Researcher: The target is the protease HtpX, a membrane-bound zinc metalloprotease found in bacteria; the stretch used here may be only one domain of it. The binder is a minibinder of 87 residues.
Target sequence: MSGAKEADPKQYRELYGIVEGLALASQIPMPKVYVIADPSPNAFATGKSRKASAIAVTTGLLAIMDRH
Starting binder sequence: EKEQIAYLKLQNPNLKVVKKTEEKGVTTYEFENGITVRFDGDGTYLIQASAETFPDALNLDAQLQNFVPPSEEEVEEILKKIEEDLQ

The predicted pose of the binder on its target:
């Protein structure tokens, strides 16, 4: 995940809550959460066989999620 | 990997693969809902989704974390069906 920075849970509480709810529903451990400085609205999940995954969201996607 | 995509298809029989690209050992599958999954050949995967498909992408991620290789026969059968759907 080039260019991704780990999201501060205190700054991205809503994102962490959403990811936590989804991870619980899918019965996986909470993944590491990253933010990418990119205006294009995208989300990514990455991992390697039988290892905990990481997710990354772009700033563009966060902007969409913050709208009414 | 062929086993990983076969497993995803087995777990999601109604989610059609609508595009496949291969380049230098990297294979990318696009599903009908717009999610793409890239396999790098060493077991590493990358799922790309939108805001609307993010929950579905996490479900696919969970399936790959809990990956159980299908039988050789199952893999061959599923890969054949994927190729047929792409034609």
């Amino acid at each position: 995940m080039s260019g991704a920075k780990e999201a501060d849970p205190k700054q991205y509480r809503e994102l962490y809550g959403i990811v936590e709810g989804l991870a619980l529903a899918s019965q996986i451990p909470m993944p590491k959460v990253y933010v990418i400085a990119d205006p294009s609205p995208n989300a990514f999940a990455t991992g390697k066989s039988r290892k905990a995954s990481a997710i990354a969201v772009t700033t563009g996607l966060l902007a969409i999620m913050d709208r009414h | 990997e062929k086993e990983q995509i076969a497993y995803l298809k087995l777990q999601n029989p109604n989610l059609k693969v609508v595009k496949k690209t291969e380049e230098k050992g990297v294979t990318t599958y696009e599903f009908e809902n717009g999610i793409t999954v890239r396999f790098d050949g060493d077991g590493t995967y990358l799922i790309q989704a939108s805001a609307e498909t993010f929950p579905d992408a996490l479900n696919l991620d969970a399936q790959l974390q809990n990956f159980v290789p299908p039988s050789e026969e199952e893999v061959e059968e599923i890969l054949k069906k994927i190729e047929e759907d792409l034609q």
Where on the target does the binder sit?

Modeller: On a mostly greasy patch with a strand along one side. Target helices supply Leu15, Ile18, Leu22, Leu61, Ile64 and Met65. Target strands supply Asn42 to Gly47, plus Ile55 and Val57. Loops add Ile28, Lys48, Lys51 and Ser53. The binder lays its strand 4 (Tyr45 to Ala49) along target residues 43 to 47, and its helix 2 (Ala51 to Gln65) over the greasy part. Every structure and every binding outcome here is computed, not measured, so experiments could disagree.

Researcher: Take the starting design as the reference. After L58E/L64Q, does the binder attach to the target better than before?

Modeller: No, it is predicted to attach far less well. In the reference, the binder's Leu58, on helix 2, packs against the target's Leu22, while Leu64 only brushes Arg50. With both mutations the model finds no placement it trusts, so there are no new contacts to read. A charged Glu probably suits greasy Leu22 poorly, but the round cannot separate the two changes. The reference stays.

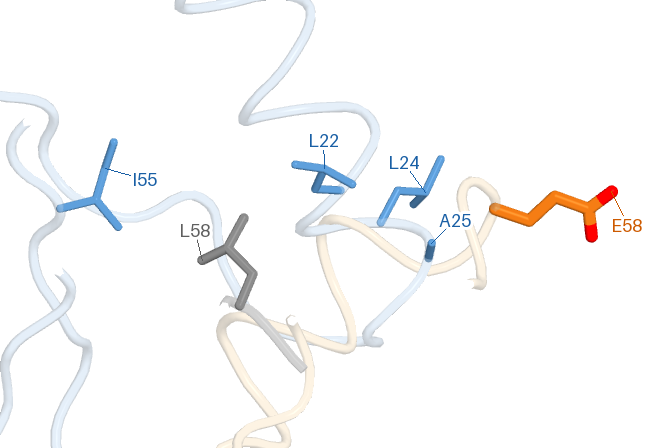
L58E laid onto the earlier design's pose, with the old side chain in gray, the new one in orange, and the target's Leu22, Leu24, Ala25 and Ile55 in blue. In every panel, a dashed line is a polar contact in that particular model; only those that persist from model to model count as bonds in the text.

Researcher: Next, F54M/N66K, also on helix 2. Does the binder hold the target more or less avidly?

Modeller: Apparently neither; predicted binding is about the same. The binder's Phe54 packs on the target's Ala43, Ile55 and Val57, and Met54 keeps only Ala43. Meanwhile Asn66, which merely grazes Ile28, becomes a Lys whose side chain hydrogen-bonds to the backbone of Ser26 and packs on Gln27. The new contacts may offset the lost ones. The reference is unchanged.

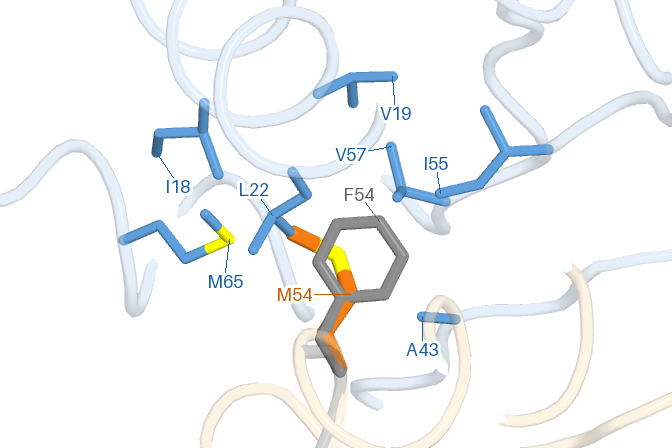
F54M beside the target's Ile18, Val19, Leu22, Ala43, Ile55, Val57 and Met65.

Researcher: Is binding gained or reduced with D42Q/A49P?

Modeller: Reduced, and by a wide margin, in the prediction. Asp42 sits in a loop, in slight contact with the target's Lys48. Ala49 ends the binder's strand 4, paired backbone to backbone with the target's Ala43. The double mutant gives no trustworthy pose. Proline has no backbone N–H, so it is likely a poor choice in a paired strand, though D42Q may contribute. The mutations are dropped.

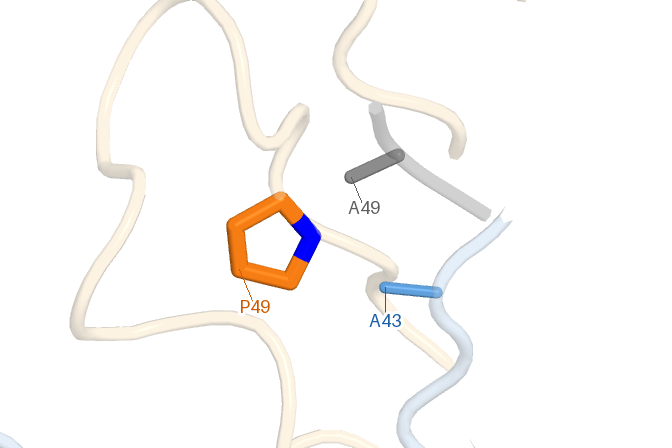
A49P laid onto the earlier design's pose, beside the target's Ala43.

Researcher: With Y45T/V68Y, does the binder attach better than the reference?

Modeller: No, much less well, according to the model. Tyr45, on strand 4, makes backbone hydrogen bonds to the target's Thr46 and Gly47, and its side chain packs on Thr46, Gly47 and Lys48. Thr45 keeps the backbone bonds but loses the packing. Tyr68, replacing a loop Val with no steady contact, only skims Lys51 and Ala52. The pose shifts, and the binder's Gln65 lets go of Ile28 and Ser53. The small Thr probably cannot cover what the Tyr ring covers. The reference stands.

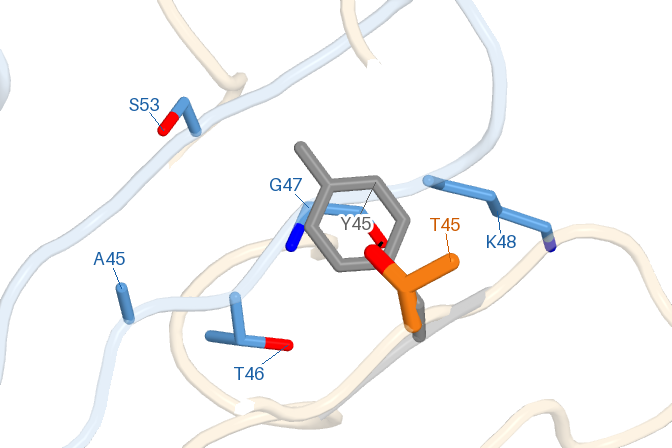
Y45T beside the target's Ala45, Thr46, Gly47, Lys48 and Ser53.

Researcher: And N59D/D61N: is the target bound more or less avidly?

Modeller: More avidly, the model suggests, so this pair becomes the new reference. Residue 59 stays at the margin, grazing the target's Leu22 instead of Ser26. Asn61 does what Asp61 did, packing on Ala45 and hydrogen-bonding to Ser53. The differences are next door: the backbone of the binder's Leu64 now bonds to Ser49, and the Gln65 side chain trades its bond to Ser53 for bonds to the backbone of Lys48 and Lys51. Those extra bonds may help, but which mutation brings them is unclear.

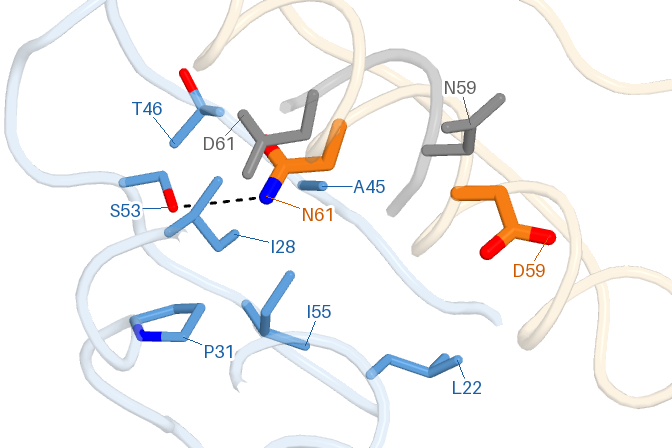
N59D and D61N beside the target's Leu22, Ile28, Pro31, Ala45, Thr46, Ser53 and Ile55.

Researcher: From that new reference, is binding gained or reduced with A49Y/A51Y?

Modeller: Reduced, and heavily, by prediction. Tyr49 keeps the backbone pairing with the target's Ala43, packs on Ala43, Phe44 and Ala45, and adds a side-chain bond to the backbone of Phe44. Tyr51, on helix 2, still packs on Leu61 and Ile64, as Ala51 did. Yet the binder's Ile47 loses Ala45, Phe54 loses Ala43, and Leu64 loses its bond to Ser49. Two bulky rings may crowd their neighbours. The reference is kept.

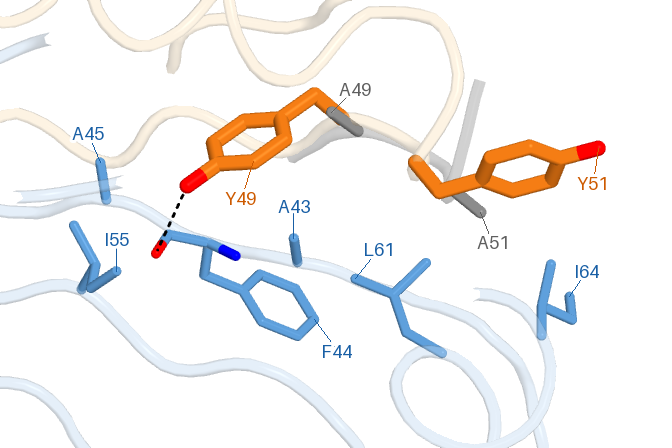
A49Y and A51Y beside the target's Ala43, Phe44, Ala45, Ile55, Leu61 and Ile64.

Researcher: Does T44S/A49L make the binder attach better?

Modeller: No, far less well, the prediction says. Thr44, on strand 4, packs on the target's Lys48; Ser44 only grazes Gly47 and Lys48. Leu49 keeps the pairing with Ala43 and packs on it too. In exchange, the binder's Ala51 loses Ile64, and Phe54 loses Ala43 and Ile55. The larger Leu may disturb the helix contacts, but T44S is not ruled out as a cause. Neither is carried forward.

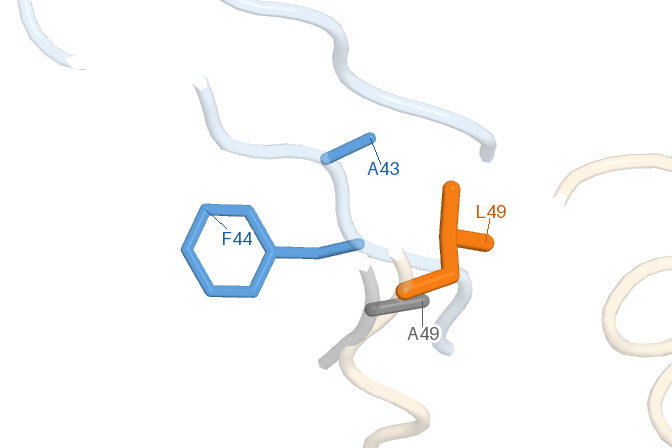
A49L beside the target's Ala43 and Phe44.

Researcher: What of F54Y/L58I? Is the binding more avid or less?

Modeller: Much less avid, as modelled. In the reference, Phe54 packs on the target's Leu15, Ala43, Ile55 and Val57, and Leu58 on Val19, Leu22 and Ile55. With both changed, the model cannot settle on a pose. Tyrosine's polar hydroxyl may be unwelcome among such greasy residues; L58I keeps the same size and greasiness, so its share is hard to judge. The reference remains.

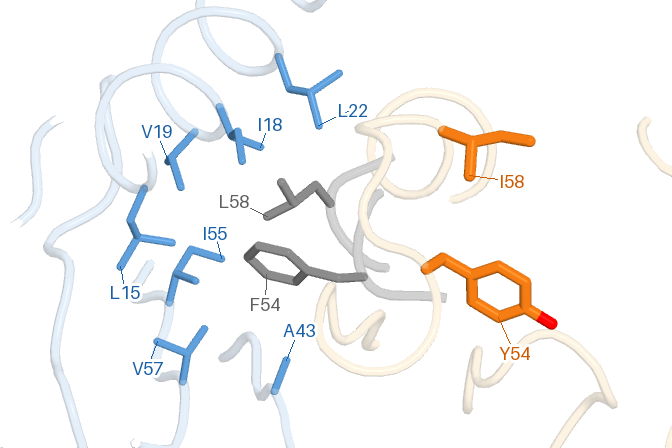
F54Y and L58I laid onto the earlier design's pose, beside the target's Leu15, Ile18, Val19, Leu22, Ala43, Ile55 and Val57.

Researcher: Is anything gained or lost in binding with I47W/A51F?

Modeller: Lost, and a great deal, in the prediction. Ile47, in the middle of strand 4, pairs backbone to backbone with the target's Ala45 and packs on it. Ala51 packs on Leu61 and Ile64. The double mutant has no reliable pose. Both new side chains are much larger, so lack of room is a plausible reason. The reference holds.

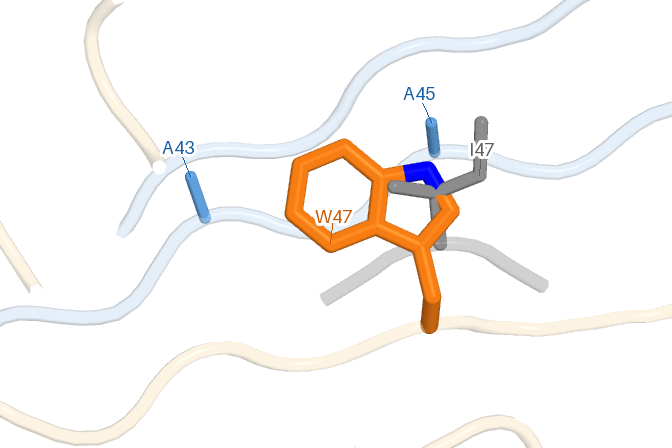
I47W beside the target's Ala43 and Ala45.

Researcher: Now four at once: L46F/Q48F/F54L/Q65N. Does the binder attach better than before?

Modeller: No, it is expected to attach far less well. Phe46 packs on the target's Thr46, where Leu46 packed on Phe44. Phe48 stays on Phe44 but gives up the hydrogen bond to Asn42. Leu54 only brushes Ala43 and Met65, losing Phe54's broad packing. Asn65 keeps Ile28 and the backbone of Lys51 but loses Ser53 and the backbone of Lys48. Leu and Asn are smaller than the residues they replace, which may explain some of the loss, but no single mutation can be blamed. All four are dropped.

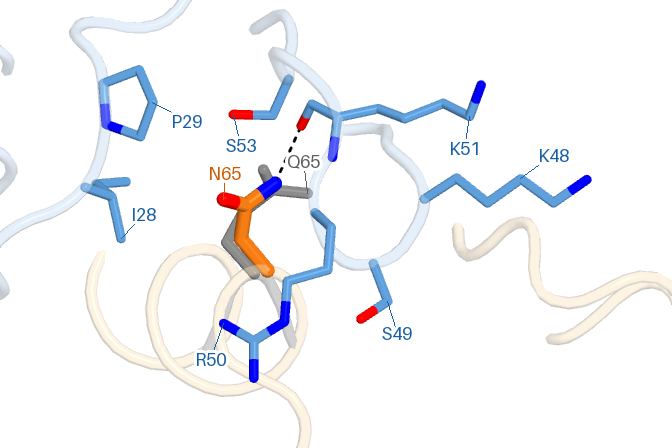
Q65N beside the target's Ile28, Pro29, Lys48, Ser49, Arg50, Lys51 and Ser53.

Researcher: With L58S/V68I, is the target held more or less avidly?

Modeller: Far less avidly, the model indicates. Leu58 packs on the target's Val19, Leu22 and Ile55. Ser58 ends up in a different pose, with only a light touch on His68. Residue 68 goes from grazing Arg50 to no steady contact. A small polar Ser probably cannot replace a greasy Leu here. The reference stays.

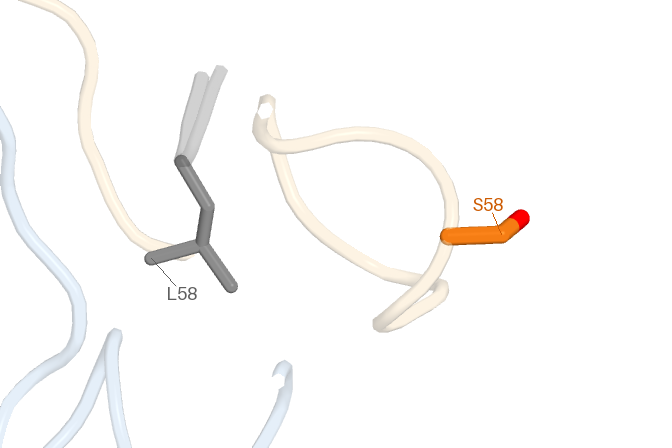
L58S, with the old binder laid onto the new pose; no target residue is close enough to be drawn.

Researcher: E3Y/T21V/G41E/E83D is spread over two loops, strand 1 and helix 3. Is binding gained or reduced?

Modeller: Gained, by prediction, and the four mutations join the reference. None of these positions has a steady contact with the target, before or after. The contacts therefore don't explain the gain, and nothing shows which mutation matters.

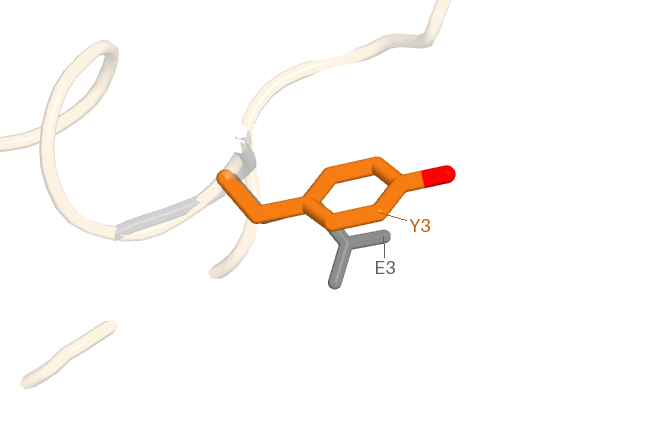
E3Y on the binder; no target residue is close enough to be drawn.

Researcher: Does A49V/A62N improve attachment over this reference?

Modeller: No, the predicted attachment is far weaker. Val49 keeps the pairing with the target's Ala43 and packs on it. On helix 2, Ala62 packs on Ile28; Asn62 keeps that, packs on Ser26, and hydrogen-bonds to Ser26 and the backbone of Leu22. The only listed loss is the Leu64 backbone bond to Ser49, which hardly accounts for so large a drop. Both new side chains are bigger than Ala, so poor fit is possible. The reference is unchanged.

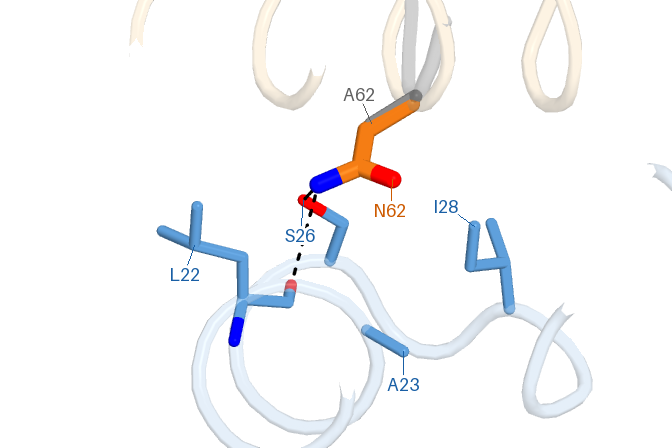
A62N beside the target's Leu22, Ala23, Ser26 and Ile28.

Researcher: L15M/V75A changes a loop and helix 3 of the binder. More avid, or less?

Modeller: More avid, it seems from the prediction, and the pair is carried forward. Neither position touches the target in either version. Some contacts even vanish: the binder's Leu64 backbone bond to Ser49, Gln65's backbone pairing with Arg50, and Phe67's packing on Ser49. The contacts leave this gain unexplained.

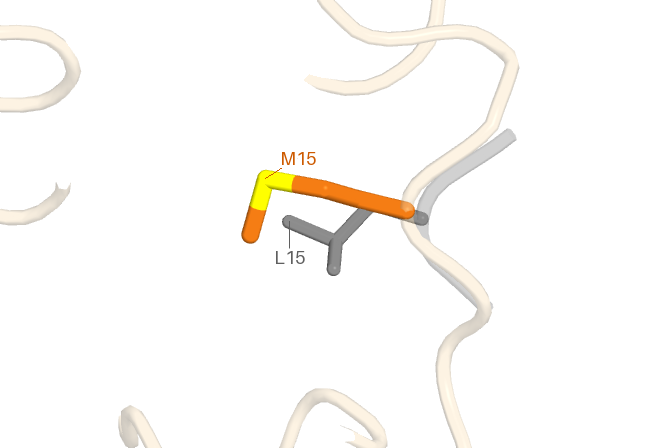
L15M on the binder; no target residue is close enough to be drawn.

Researcher: Is binding gained or reduced with A49L/Q65W?

Modeller: Reduced, by a large predicted margin. Leu49 again pairs with and packs on the target's Ala43. Gln65 packs on Ile28 and Ser53 and bonds through its side chain to the backbone of Lys48 and Lys51. Trp65 keeps Ile28 and the Lys51 bond, adds packing on Pro29 and Arg50 and backbone bonds to Ser49 and Arg50, but loses Ser53 and Lys48. The binder's Ala51 comes off Leu61 and Ile64, and Phe54 off Leu15. The added bulk may push the helix contacts apart. The reference stays.

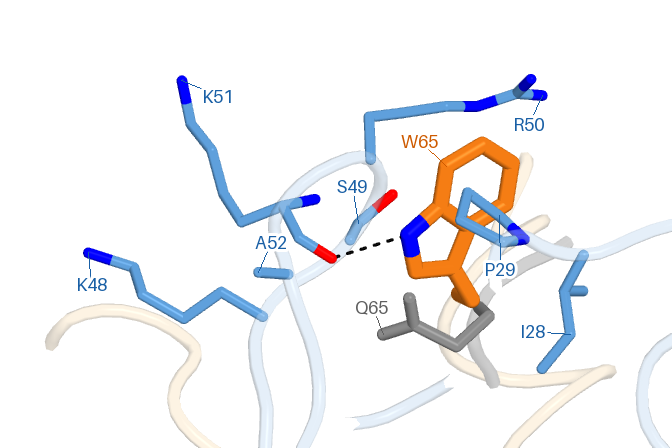
Q65W beside the target's Ile28, Pro29, Lys48, Ser49, Arg50, Lys51 and Ala52.

Researcher: After L46E/L58A, does the binder attach better?

Modeller: No, much less well, in the model's view. Leu46 packs on the target's Phe44, whereas Glu46 only skims Phe44, Ala45 and Thr46. Leu58 packs on Leu22 and Ile55; Ala58 barely reaches them. The binder's Phe54 also loses Leu15. A charge beside Phe44 and a side chain too short for the greasy patch are both likely faults. Neither mutation is kept.

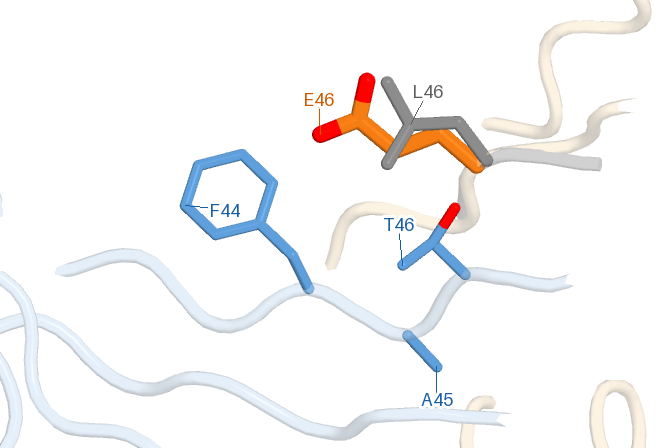
L46E beside the target's Phe44, Ala45 and Thr46.

Researcher: D59K/D83E reverses the charge at 59 and restores the starting Glu at 83. Is the target bound more or less avidly?

Modeller: Neither, apparently; predicted binding is about level. Lys59 grazes the target's Leu22 just as Asp59 does, and residue 83 touches nothing. Leu58 picks up Val19. Residue 59 is barely engaged, which may be why its charge matters little. The reference stays as it is.

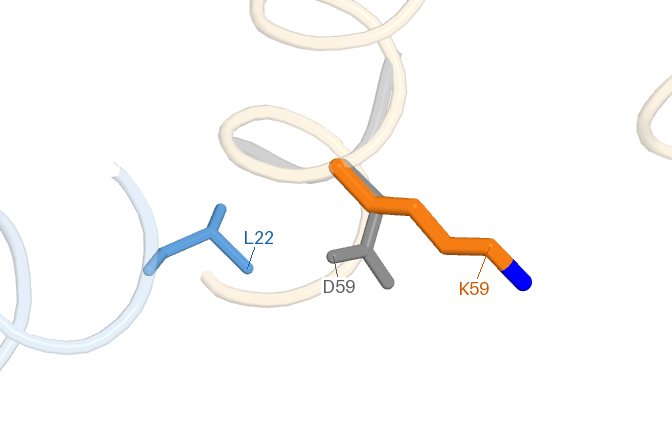
D59K beside the target's Leu22.

Researcher: And F54R/D59E: is binding gained or reduced?

Modeller: Reduced, plainly though not drastically, in the prediction. Arg54 packs on the target's Ala43, Leu61 and Met65 but gives up Leu15, Ile55 and Val57. Glu59 lightly touches Leu22 and Ser26. Elsewhere the binder's Phe67 gains Ser49, while Ala62 loses Ile28. A charged Arg is probably a poor match for this greasy pocket. The mutations are not adopted.

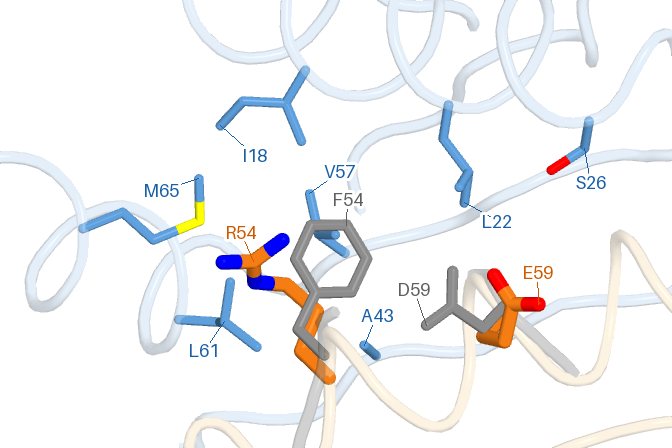
F54R and D59E beside the target's Ile18, Leu22, Ser26, Ala43, Val57, Leu61 and Met65.

Researcher: Which design is best overall?

Modeller: The reference set by L15M/V75A, which also carries N59D/D61N and E3Y/T21V/G41E/E83D. It is predicted to bind far better than the starting design, with a confident modelled interface that includes a salt bridge between the binder's Asp42 and the target's Lys48.
Final binder sequence: EKYQIAYLKLQNPNMKVVKKVEEKGVTTYEFENGITVRFDEDGTYLIQASAETFPDALDLNAQLQNFVPPSEEEAEEILKKIDEDLQ

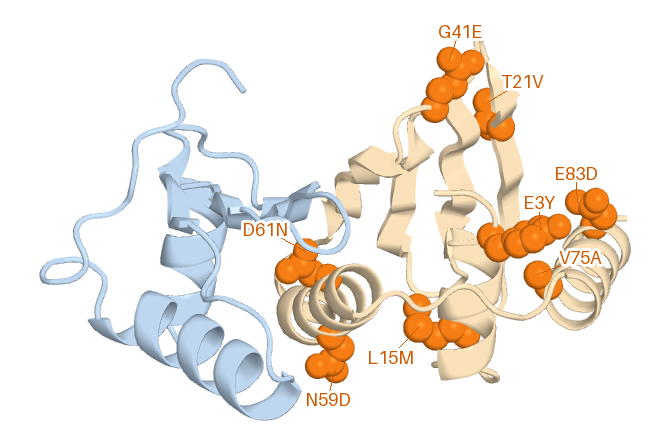
The whole final complex, target in pale blue and binder in pale orange, with the side chains that differ from the start as orange spheres.

Researcher: So what does this target want from a binder?

Modeller: The predictions favor two things together: a strand paired with target residues 43 to 47, and a greasy helix face over Leu15, Leu22, Ile55, Val57, Leu61 and Ile64. Mutations always came in groups, so each lesson is a leaning, not a proof.

On the strand, position 49 favors a small Ala: Pro, Tyr, Val and Leu all appear in much weaker designs, even where the pairing survives. Tyr45 looks worth keeping for its ring, Ile47 for its fit on Ala45, and Leu46 for its packing on Phe44. Gln48 offers a bond to Asn42.

On the helix, position 58 favors Leu; Glu, Ile, Ser and Ala all feature in large losses. Position 54 favors a large greasy side chain, ideally Phe. Met held level alongside N66K, while designs with Tyr, Leu or Arg did worse. Ala51 and Ala62 seem best left small. Asn61 suits Ser53, and Gln65 reaches the backbone of Lys48 and Lys51, which neither Asn nor Trp fully matched. Position 59 looks tolerant.

What to avoid, then, is charge on the greasy patch, bulk where the binder has Ala, and proline in the paired strand. More contacts alone are no guide: several designs gained some and were still predicted to bind far less well. Changes away from the interface can also help, for reasons the contacts do not show.